How does an antibody grip a surface where exposed hydrocarbon sits among charges? This site on an antibiotic biosynthesis monooxygenase from Roseobacteraceae is largely helical, mixing alanines, leucine and phenylalanine with glutamates and arginines. Covering nonpolar atoms is generally favorable, but stripping water from the charges beside them has a cost.

Target sequence: MNEIVIIARIVPEDGQSDLVRAAIEELAFASREEAGNKGYDVFVSPHRRSEFLIHEIWSGAQAIINHGRMSHMVRFKEAVNGKAQISVQKLAKL

Starting antibody Fv: VH: EVQLVQSGAEVKKPGSSVKVSCKASGGTLLGTLVSWVRQAPGQGLEWMGGIFPFFGRTNYAQKFQGRVTITADESTSTAYMELSSLRSEDTAVYYCARVLFLTLLVDSWGQGTLVTVSS VL: NFMLTQPHSVSESPGKTVTISCTRSSGEGKINNVYWYQQRPGSAPTTVIYRNTLRPSGVPDRFSGSIDSSSNSASLTISGLKTEDEADYYCQSYDVSLGVTVFGGGTKLTVL

Co-folded model of the target and the binder:
Amino acid sequence: MNEIVIIARIVPEDGQSDLVRAAIEELAFASREEAGNKGYDVFVSPHRRSEFLIHEIWSGAQAIINHGRMSHMVRFKEAVNGKAQISVQKLAKL
Amino acid sequence: EVQLVQSGAEVKKPGSSVKVSCKASGGTLLGTLVSWVRQAPGQGLEWMGGIFPFFGRTNYAQKFQGRVTITADESTSTAYMELSSLRSEDTAVYYCARVLFLTLLVDSWGQGTLVTVSS
Amino acid sequence: NFMLTQPHSVSESPGKTVTISCTRSSGEGKINNVYWYQQRPGSAPTTVIYRNTLRPSGVPDRFSGSIDSSSNSASLTISGLKTEDEADYYCQSYDVSLGVTVFGGGTKLTVL
Repeated sequence: MNEIVIIARIVPEDGQSDLVRAAIEELAFASREEAGNKGYDVFVSPHRRSEFLIHEIWSGAQAIINHGRMSHMVRFKEAVNGKAQISVQKLAKL
Repeated sequence: EVQLVQSGAEVKKPGSSVKVSCKASGGTLLGTLVSWVRQAPGQGLEWMGGIFPFFGRTNYAQKFQGRVTITADESTSTAYMELSSLRSEDTAVYYCARVLFLTLLVDSWGQGTLVTVSS
Repeated sequence: NFMLTQPHSVSESPGKTVTISCTRSSGEGKINNVYWYQQRPGSAPTTVIYRNTLRPSGVPDRFSGSIDSSSNSASLTISGLKTEDEADYYCQSYDVSLGVTVFGGGTKLTVL
């Protein structure tokens, strides 16, 4: 068993919430269509519409490597560069 | 419930252009991909292209690259598909469809717009 | 990009079960995330299955979708066939690397 869980937190800079949300939505659309994706769920804070969390499940390390090279990932990084704080945590599923 | 309402049927001459509109009624095009699909008489569904309205990013089927332009107007919740250099084989019903980003559901199809290209 | 192949037509009697296949060209990756549309004559398509197996609200549970990795195919299964199910059925997938949409050629279902 080698499914990998990723938790990504994305906090837009002031005034950037709509742009960052739109970028996340395009990323999620394409990421769910990747062969190695087993789950890709986007959450927003109920108190502050500007904080996002992404819960991702990938089939293994190679799937994550492939995901990082996809054009939709490159476009996402370009769109939010300097406009959001991003933290990523990679976990093993028990 | 969102309805996609398209502009009316058109009769066009070869070599001209057509622009079909697709308005979201009771909803928005934000958070969606708008896809354009056509169907020639007696034929199957043929994807032409789509647009991500917030950024205006488009993708086109190779067959239509250079002849099709897809745009969106956020303020009116309307997408447009313009096809140029019309030929008789472009006679078809043209559909728009709305794909929700977060569920991947195509939750609405437009009613279709018949475009007839004849001399 | 890949191709999706469907039988041209299928037929079955009312009350019976029919299955419509959708096969992805094997040299072009594995079948996944298949969408199914119903189109009655003279009407716009409607979604009956999305993301392999999910039904939109209002679609009866006698419509079901599945995938089979060994044959690189998806299937739409309609049980308890009704005459109103007579329609054309299309499968569809996305080629995410190219950013394009691929439709199958369509299957005409006749309910005899």

H: and L: mark the antibody's heavy and light chains, and residues without a prefix belong to the target. Numbering runs sequentially along each chain. All structures and binding outcomes here come from computation, and none has been measured.

## L:Tyr94→Phe

Is the L:Tyr94→Phe variant a stronger binder than the starting design?

Prediction: No, it is a far weaker one.

In CDR-L3, L:Tyr94 rests against Phe29 and Glu33. Phenylalanine keeps the ring and drops the hydroxyl, yet the variant cannot be placed confidently on the target. The hydroxyl has no modelled hydrogen bond to the target, so the contacts leave this loss unexplained. The starting design remains the incumbent, our best so far and the basis for each comparison.

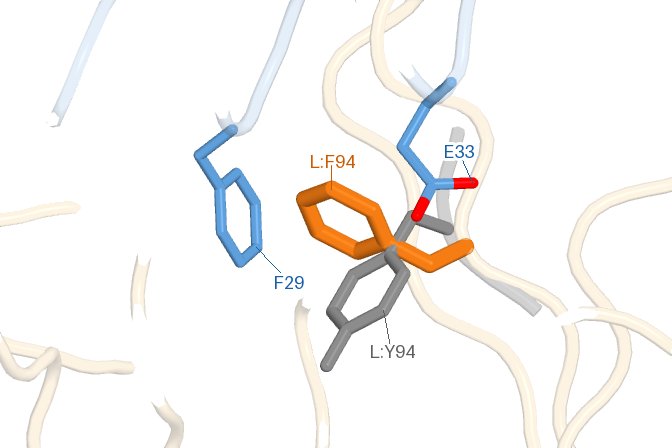
L:Tyr94→Phe laid onto the incumbent's pose, with the old side chain gray, the new one orange, and target residues Phe29 and Glu33 blue. These views use one predicted model apiece and draw its polar contacts as dashes; the text follows the consensus of the predictions, so the two can differ.

## H:Leu102→Ile

Is the H:Leu102→Ile variant expected to bind the target more strongly?

Prediction: No, it appears to bind much more weakly.

H:Leu102 in CDR-H3 touches Val42 on a target strand and makes a backbone hydrogen bond to Arg32. With isoleucine, no reliable pose emerges. The side chains are equal in size, so branching closer to the backbone may be what disturbs the fit.

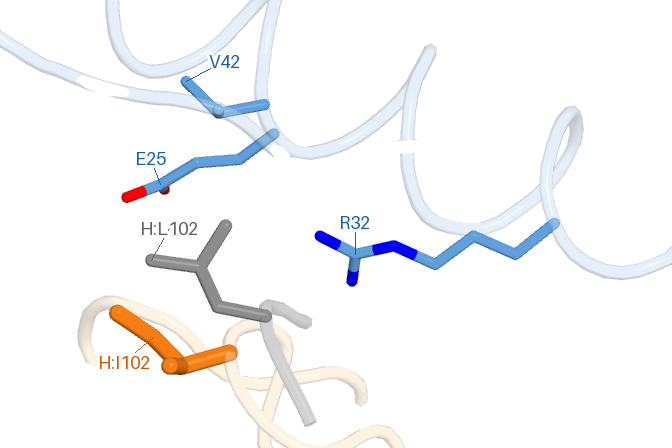
H:Leu102→Ile beside target residues Glu25, Arg32 and Val42.

## H:Phe55→Pro

What is your verdict on H:Phe55→Pro: tighter, looser, or the same binding?

Prediction: Far looser.

H:Phe55 in CDR-H2 lies across Leu19, Ala22, Ala23 and Glu26 on a helix face. Proline removes that broad aromatic cover and constrains the backbone. Either change could explain why the variant has no convincing docked arrangement.

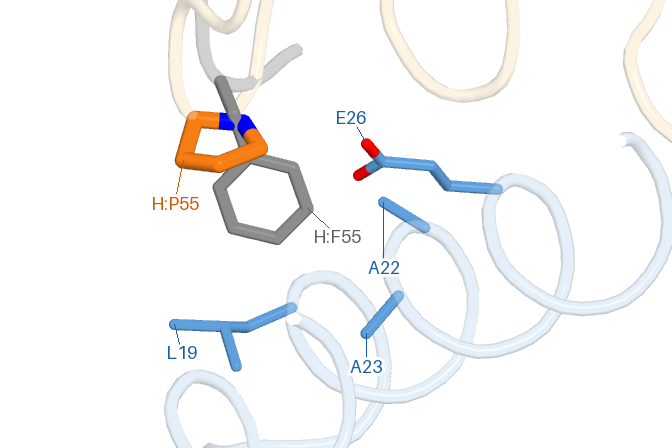
H:Phe55→Pro with the target's Leu19, Ala22, Ala23 and Glu26.

## H:Arg57→Asn

Does H:Arg57→Asn make a stronger binder?

Prediction: No, a much weaker one.

H:Arg57 in CDR-H2 forms a salt bridge with Glu26 while lying against the like-charged Arg75. Asparagine is shorter and neutral, and the variant's placement is uncertain. In this design, the attraction to Glu26 may be worth more than relief from the repulsion.

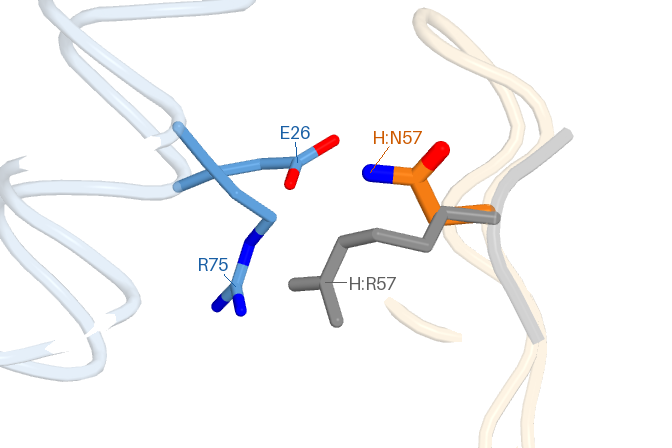
H:Arg57→Asn superimposed on the incumbent's pose, near the target's Glu26 and Arg75.

## L:Val96→Ser

Should we expect L:Val96→Ser to bind more strongly?

Prediction: No, it appears to bind far more weakly.

L:Val96 in CDR-L3 nestles against Ala30 and Glu33. Serine yields no trustworthy pose. A small polar group is probably a poor substitute for valine's methyl groups against an alanine.

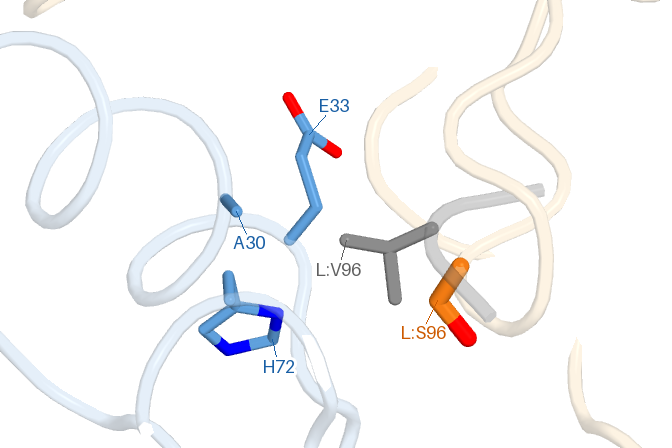
L:Val96→Ser laid onto the incumbent's pose, with target residues Ala30, Glu33 and His72.

## H:Leu104→Lys

Is binding tighter, looser, or the same with H:Leu104→Lys?

Prediction: Much looser.

H:Leu104 in CDR-H3 sits against Phe29 and Arg32. The lysine variant cannot be positioned with confidence. A plausible reason is that it brings a positive charge into a partly covered spot beside Arg32.

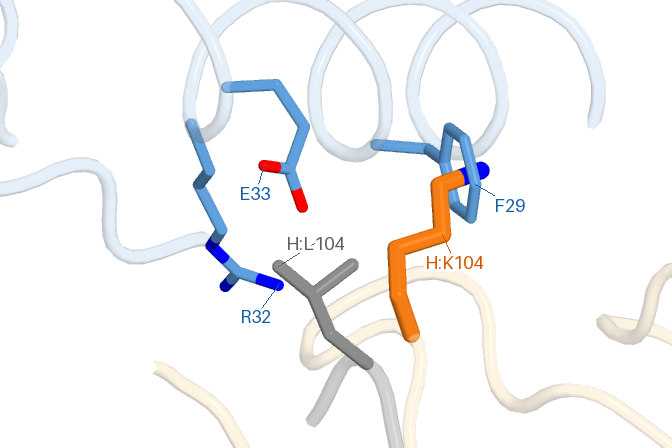
H:Leu104→Lys overlaid on the incumbent's pose, beside the target's Phe29, Arg32 and Glu33.

## L:Asn33→Arg

Is the L:Asn33→Arg variant a stronger binder?

Prediction: No, it is far weaker.

L:Asn33 in CDR-L1 hydrogen-bonds to the backbone of Arg32 and to Glu33, which it also leans against. Arginine could in principle pair with that glutamate, but no dependable complex results. Its long side chain may not fit where asparagine approaches so closely.

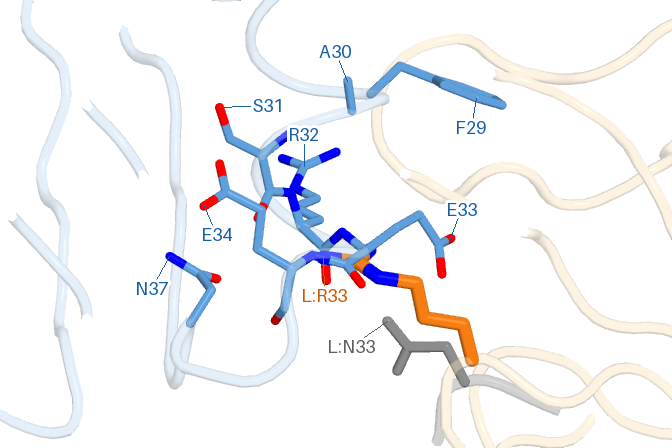
L:Asn33→Arg laid onto the incumbent's pose, among target residues including Arg32, Glu33, Glu34 and Asn37.

## H:Arg57→Ser

Is H:Arg57→Ser predicted to strengthen binding?

Prediction: No, it appears to weaken it greatly.

Serine cannot reproduce the salt bridge to Glu26 and offers little reach toward Arg75, and the pose again becomes uncertain. Together with the asparagine result, this suggests that the starting interface cannot spare H:Arg57.

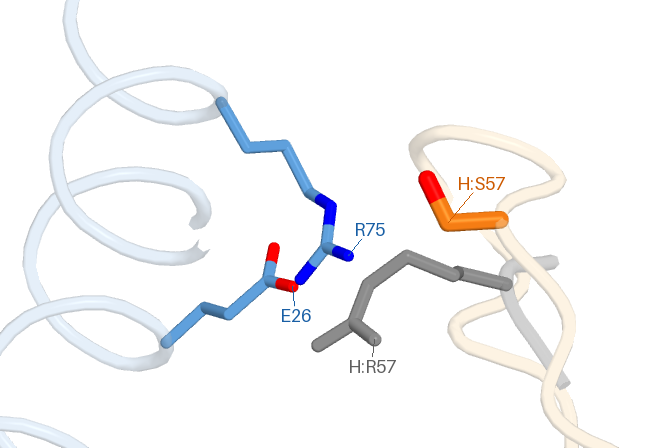
H:Arg57→Ser with target residues Glu26 and Arg75.

## H:Phe101→Tyr

How would you call H:Phe101→Tyr: tighter, looser, or the same?

Prediction: About the same.

H:Phe101 in CDR-H3 contacts Glu25 and Phe29 and makes a backbone hydrogen bond to Arg32. Tyrosine keeps that bond and the Glu25 contact but trades Phe29 for Glu26, while H:Val99 picks up Phe29. The exchanges seem to balance, and the starting design stays.

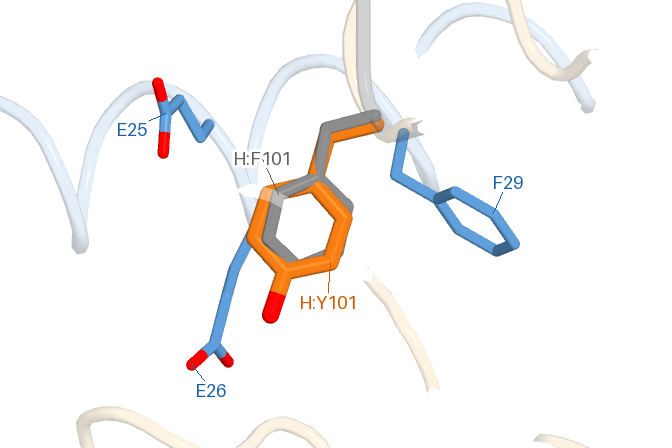
H:Phe101→Tyr against the target's Glu25, Glu26 and Phe29.

## H:Phe101→Leu

Is the H:Phe101→Leu variant a stronger binder?

Prediction: Yes, far stronger.

Leucine still touches Glu25 and Phe29, and neighboring H:Leu102 now reaches Glu25 too. The backbone hydrogen bond from H:101 to Arg32 disappears in this model, as does the bond from L:Asn33 to the Arg32 backbone. The gain may therefore come from shape, with a smaller nonpolar side chain letting the loop settle against the helix. This variant becomes the incumbent.

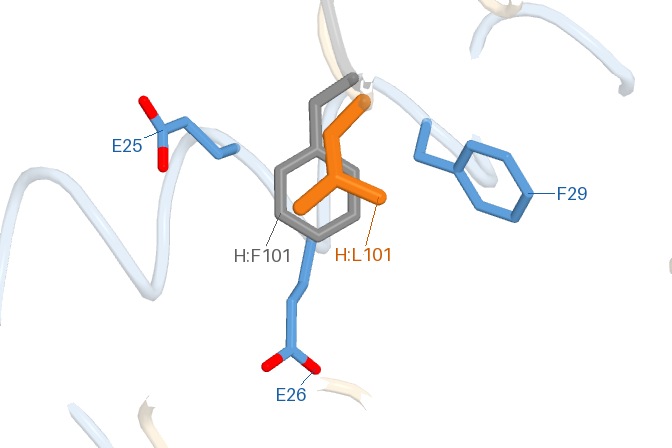
H:Phe101→Leu against the target's Glu25, Glu26 and Phe29.

## L:Asn32→Lys

Is the L:Asn32→Lys variant expected to bind more strongly?

Prediction: Yes, it appears to bind more strongly.

L:Asn32 in CDR-L1 only grazes Glu33. Lysine extends along Glu33, Glu34 and Ala35 and hydrogen-bonds to the backbones of Glu34 and Asn37, while L:Asn33 regains its bond to the Arg32 backbone. Length and positive charge probably suit this acidic stretch where the helix gives way to a loop, although no salt bridge is modelled. The edit is carried forward.

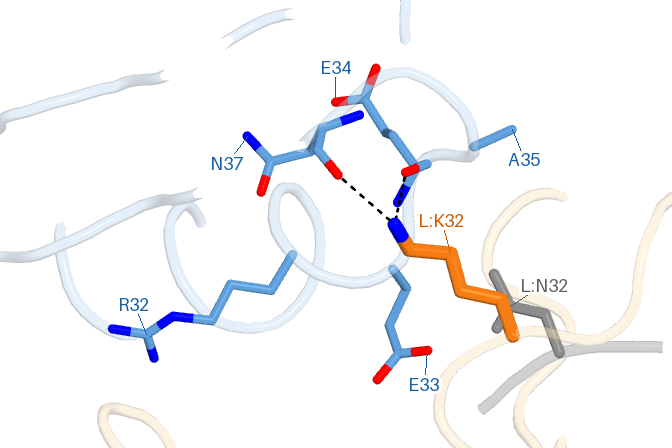
L:Asn32→Lys with target residues Arg32, Glu33, Glu34, Ala35 and Asn37.

## H:Leu101→Arg

What is your verdict on H:Leu101→Arg: tighter, looser, or the same?

Prediction: Far looser.

Leucine fits against Glu25 and Phe29, whereas arginine leaves the complex without a credible pose. Despite the nearby glutamates, a long, charged side chain is probably hard to accommodate here. The incumbent keeps leucine.

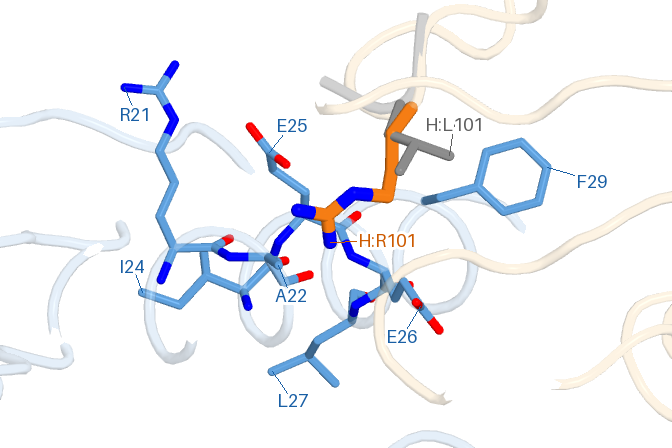
H:Leu101→Arg superimposed on the incumbent's pose, among target residues including Glu25, Glu26 and Phe29.

## H:Leu104→Asn

Does H:Leu104→Asn give a stronger binder?

Prediction: Yes, a stronger one.

Asparagine preserves leucine's contacts with Phe29 and Arg32 and adds hydrogen bonds to Arg32, Glu33 and the Phe29 backbone. Elsewhere, H:Val99 meets Phe29 and L:Tyr35 settles against Glu33. Unlike lysine, a neutral amide can both donate and accept hydrogen bonds, which may be why it suits a spot between opposite charges. The edit joins the incumbent.

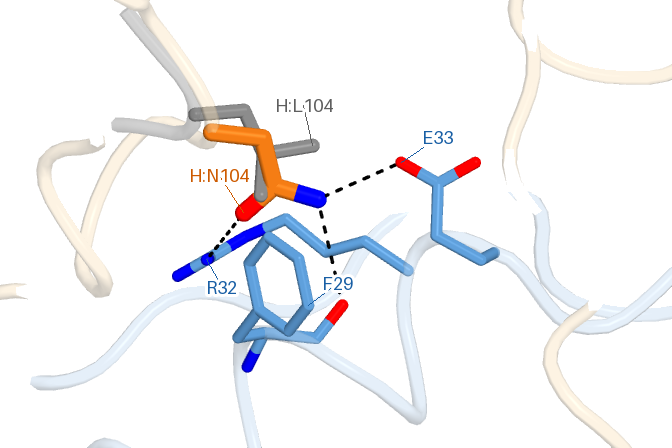
H:Leu104→Asn beside the target's Phe29, Arg32 and Glu33.

## H:Val99→Leu

Should H:Val99→Leu bind the target more strongly?

Prediction: No, it appears comparable.

Either side chain at this CDR-H3 position touches Phe29. The larger leucine finds no new partner, and H:Leu101 loses a contact it has with Glu26 in the incumbent. Extra bulk seems to buy nothing, so valine stays.

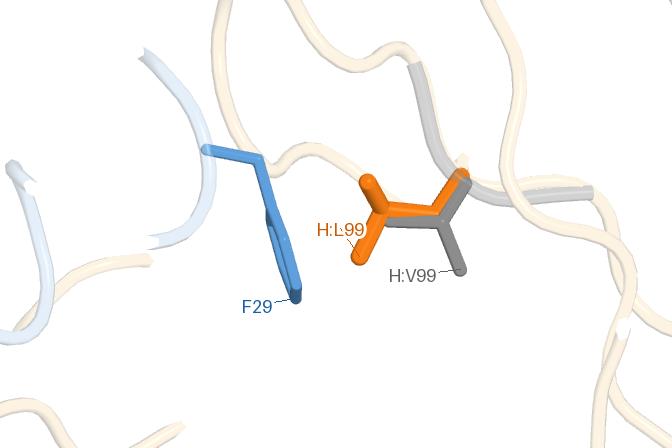
H:Val99→Leu next to the target's Phe29.

## H:Leu101→Ile

Does H:Leu101→Ile leave binding tighter, looser, or the same?

Prediction: Looser.

In the incumbent, H:Leu101 touches Glu25, Glu26 and Phe29 and again has its backbone hydrogen bond to Arg32. Isoleucine keeps all but the Glu26 contact, and H:Asn104 no longer rests against Arg32. Branching near the backbone may shift how the loop sits. Leucine is retained.

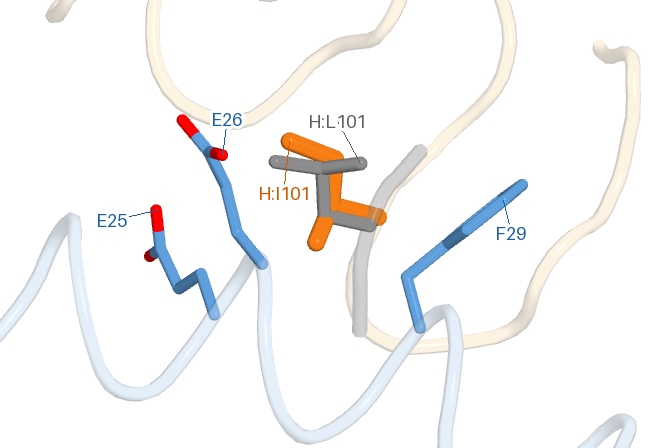
H:Leu101→Ile with target residues Glu25, Glu26 and Phe29.

## H:Arg57→Asn in a different background

Is H:Arg57→Asn a stronger binder when made in the present incumbent?

Prediction: No, it binds about as well.

Asparagine replaces the salt bridge to Glu26 with a hydrogen bond and gives up both the contact with Arg75 and its repulsion. Recall that this edit brings a large predicted loss in the starting design. The edits adopted since may support the interface enough to make arginine dispensable. With no clear gain, H:Arg57 stays.

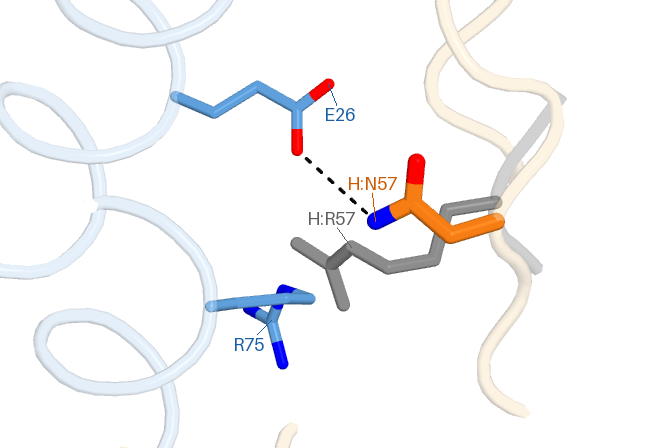
H:Arg57→Asn near the target's Glu26 and Arg75.

## L:Asn33→Thr

Is the L:Asn33→Thr variant predicted to bind more strongly?

Prediction: No, it appears much the same.

Threonine stays against Glu33 but loses the hydrogen bonds to that residue and to the Arg32 backbone. Those bonds seem to add little in this incumbent. Compact size may matter more, though the arginine comparison comes from a different background. The incumbent is unchanged.

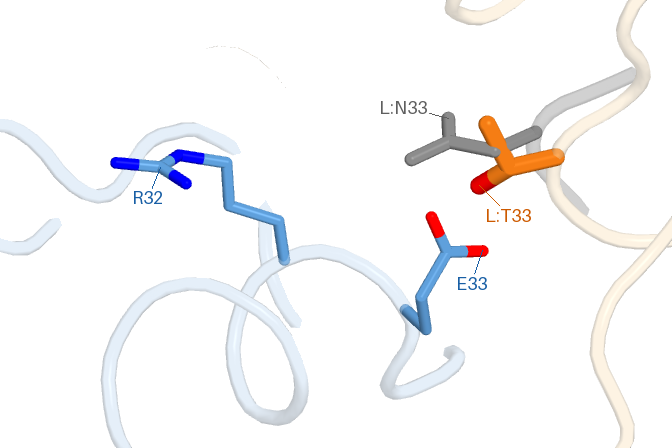
L:Asn33→Thr beside target residues Arg32 and Glu33.

## H:Phe52→Leu

How would you judge H:Phe52→Leu: tighter, looser, or the same?

Prediction: About the same.

H:Phe52 in CDR-H2 spans Glu26 and Phe29. Leucine reaches only Glu26, while H:Phe55 gains a contact with that glutamate, perhaps compensating. Phenylalanine stays.

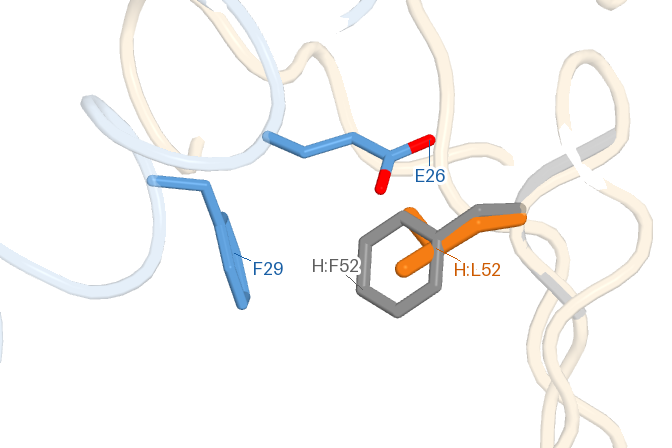
H:Phe52→Leu with the target's Glu26 and Phe29.

## What this target asks of a binder

The best design carries H:Phe101→Leu, L:Asn32→Lys and H:Leu104→Asn. It is predicted to bind far better than the start, and its interface is modelled with confidence.

Final sequence: VH: EVQLVQSGAEVKKPGSSVKVSCKASGGTLLGTLVSWVRQAPGQGLEWMGGIFPFFGRTNYAQKFQGRVTITADESTSTAYMELSSLRSEDTAVYYCARVLLLTNLVDSWGQGTLVTVSS VL: NFMLTQPHSVSESPGKTVTISCTRSSGEGKIKNVYWYQQRPGSAPTTVIYRNTLRPSGVPDRFSGSIDSSSNSASLTISGLKTEDEADYYCQSYDVSLGVTVFGGGTKLTVL

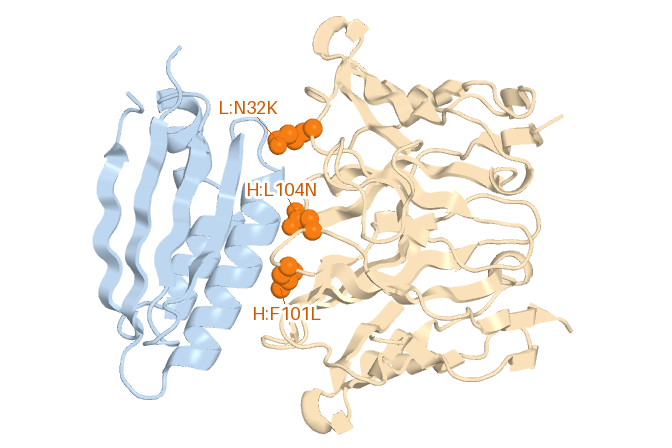
The whole final complex, with the target pale blue, the binder pale orange, and side chains that differ from the start as orange spheres.

The predictions favor nonpolar cover along the helix. H:Phe54 and H:Phe55 lie over Leu19 and Ala22, L:Val96 meets Ala30, and H:Leu33, H:Phe52, H:Val99, H:Leu101 and L:Tyr94 surround Phe29. Shape matters within that cover, with leucine the preferred residue among those tried at H:101 and H:102.

Around Arg32 and Glu33, they favor well-placed polar groups: a neutral amide at H:104 that bonds to both charges, and a lysine at L:32 that reaches along the adjoining loop. That lysine bonds to the Arg32 backbone in the final model, so its exact partner is less certain than its reach.

They disfavor isoleucine at H:101 or H:102, proline at H:55, and long positive side chains at H:101, H:104 or L:33, even with glutamates nearby. In the starting design they also penalize serine at L:96, removal of the L:Tyr94 hydroxyl, and replacement of H:Arg57. The best design tolerates asparagine at H:57, threonine at L:33 and leucine at H:52 or H:99, but as H:57 shows, predicted tolerance can depend on the rest of the interface.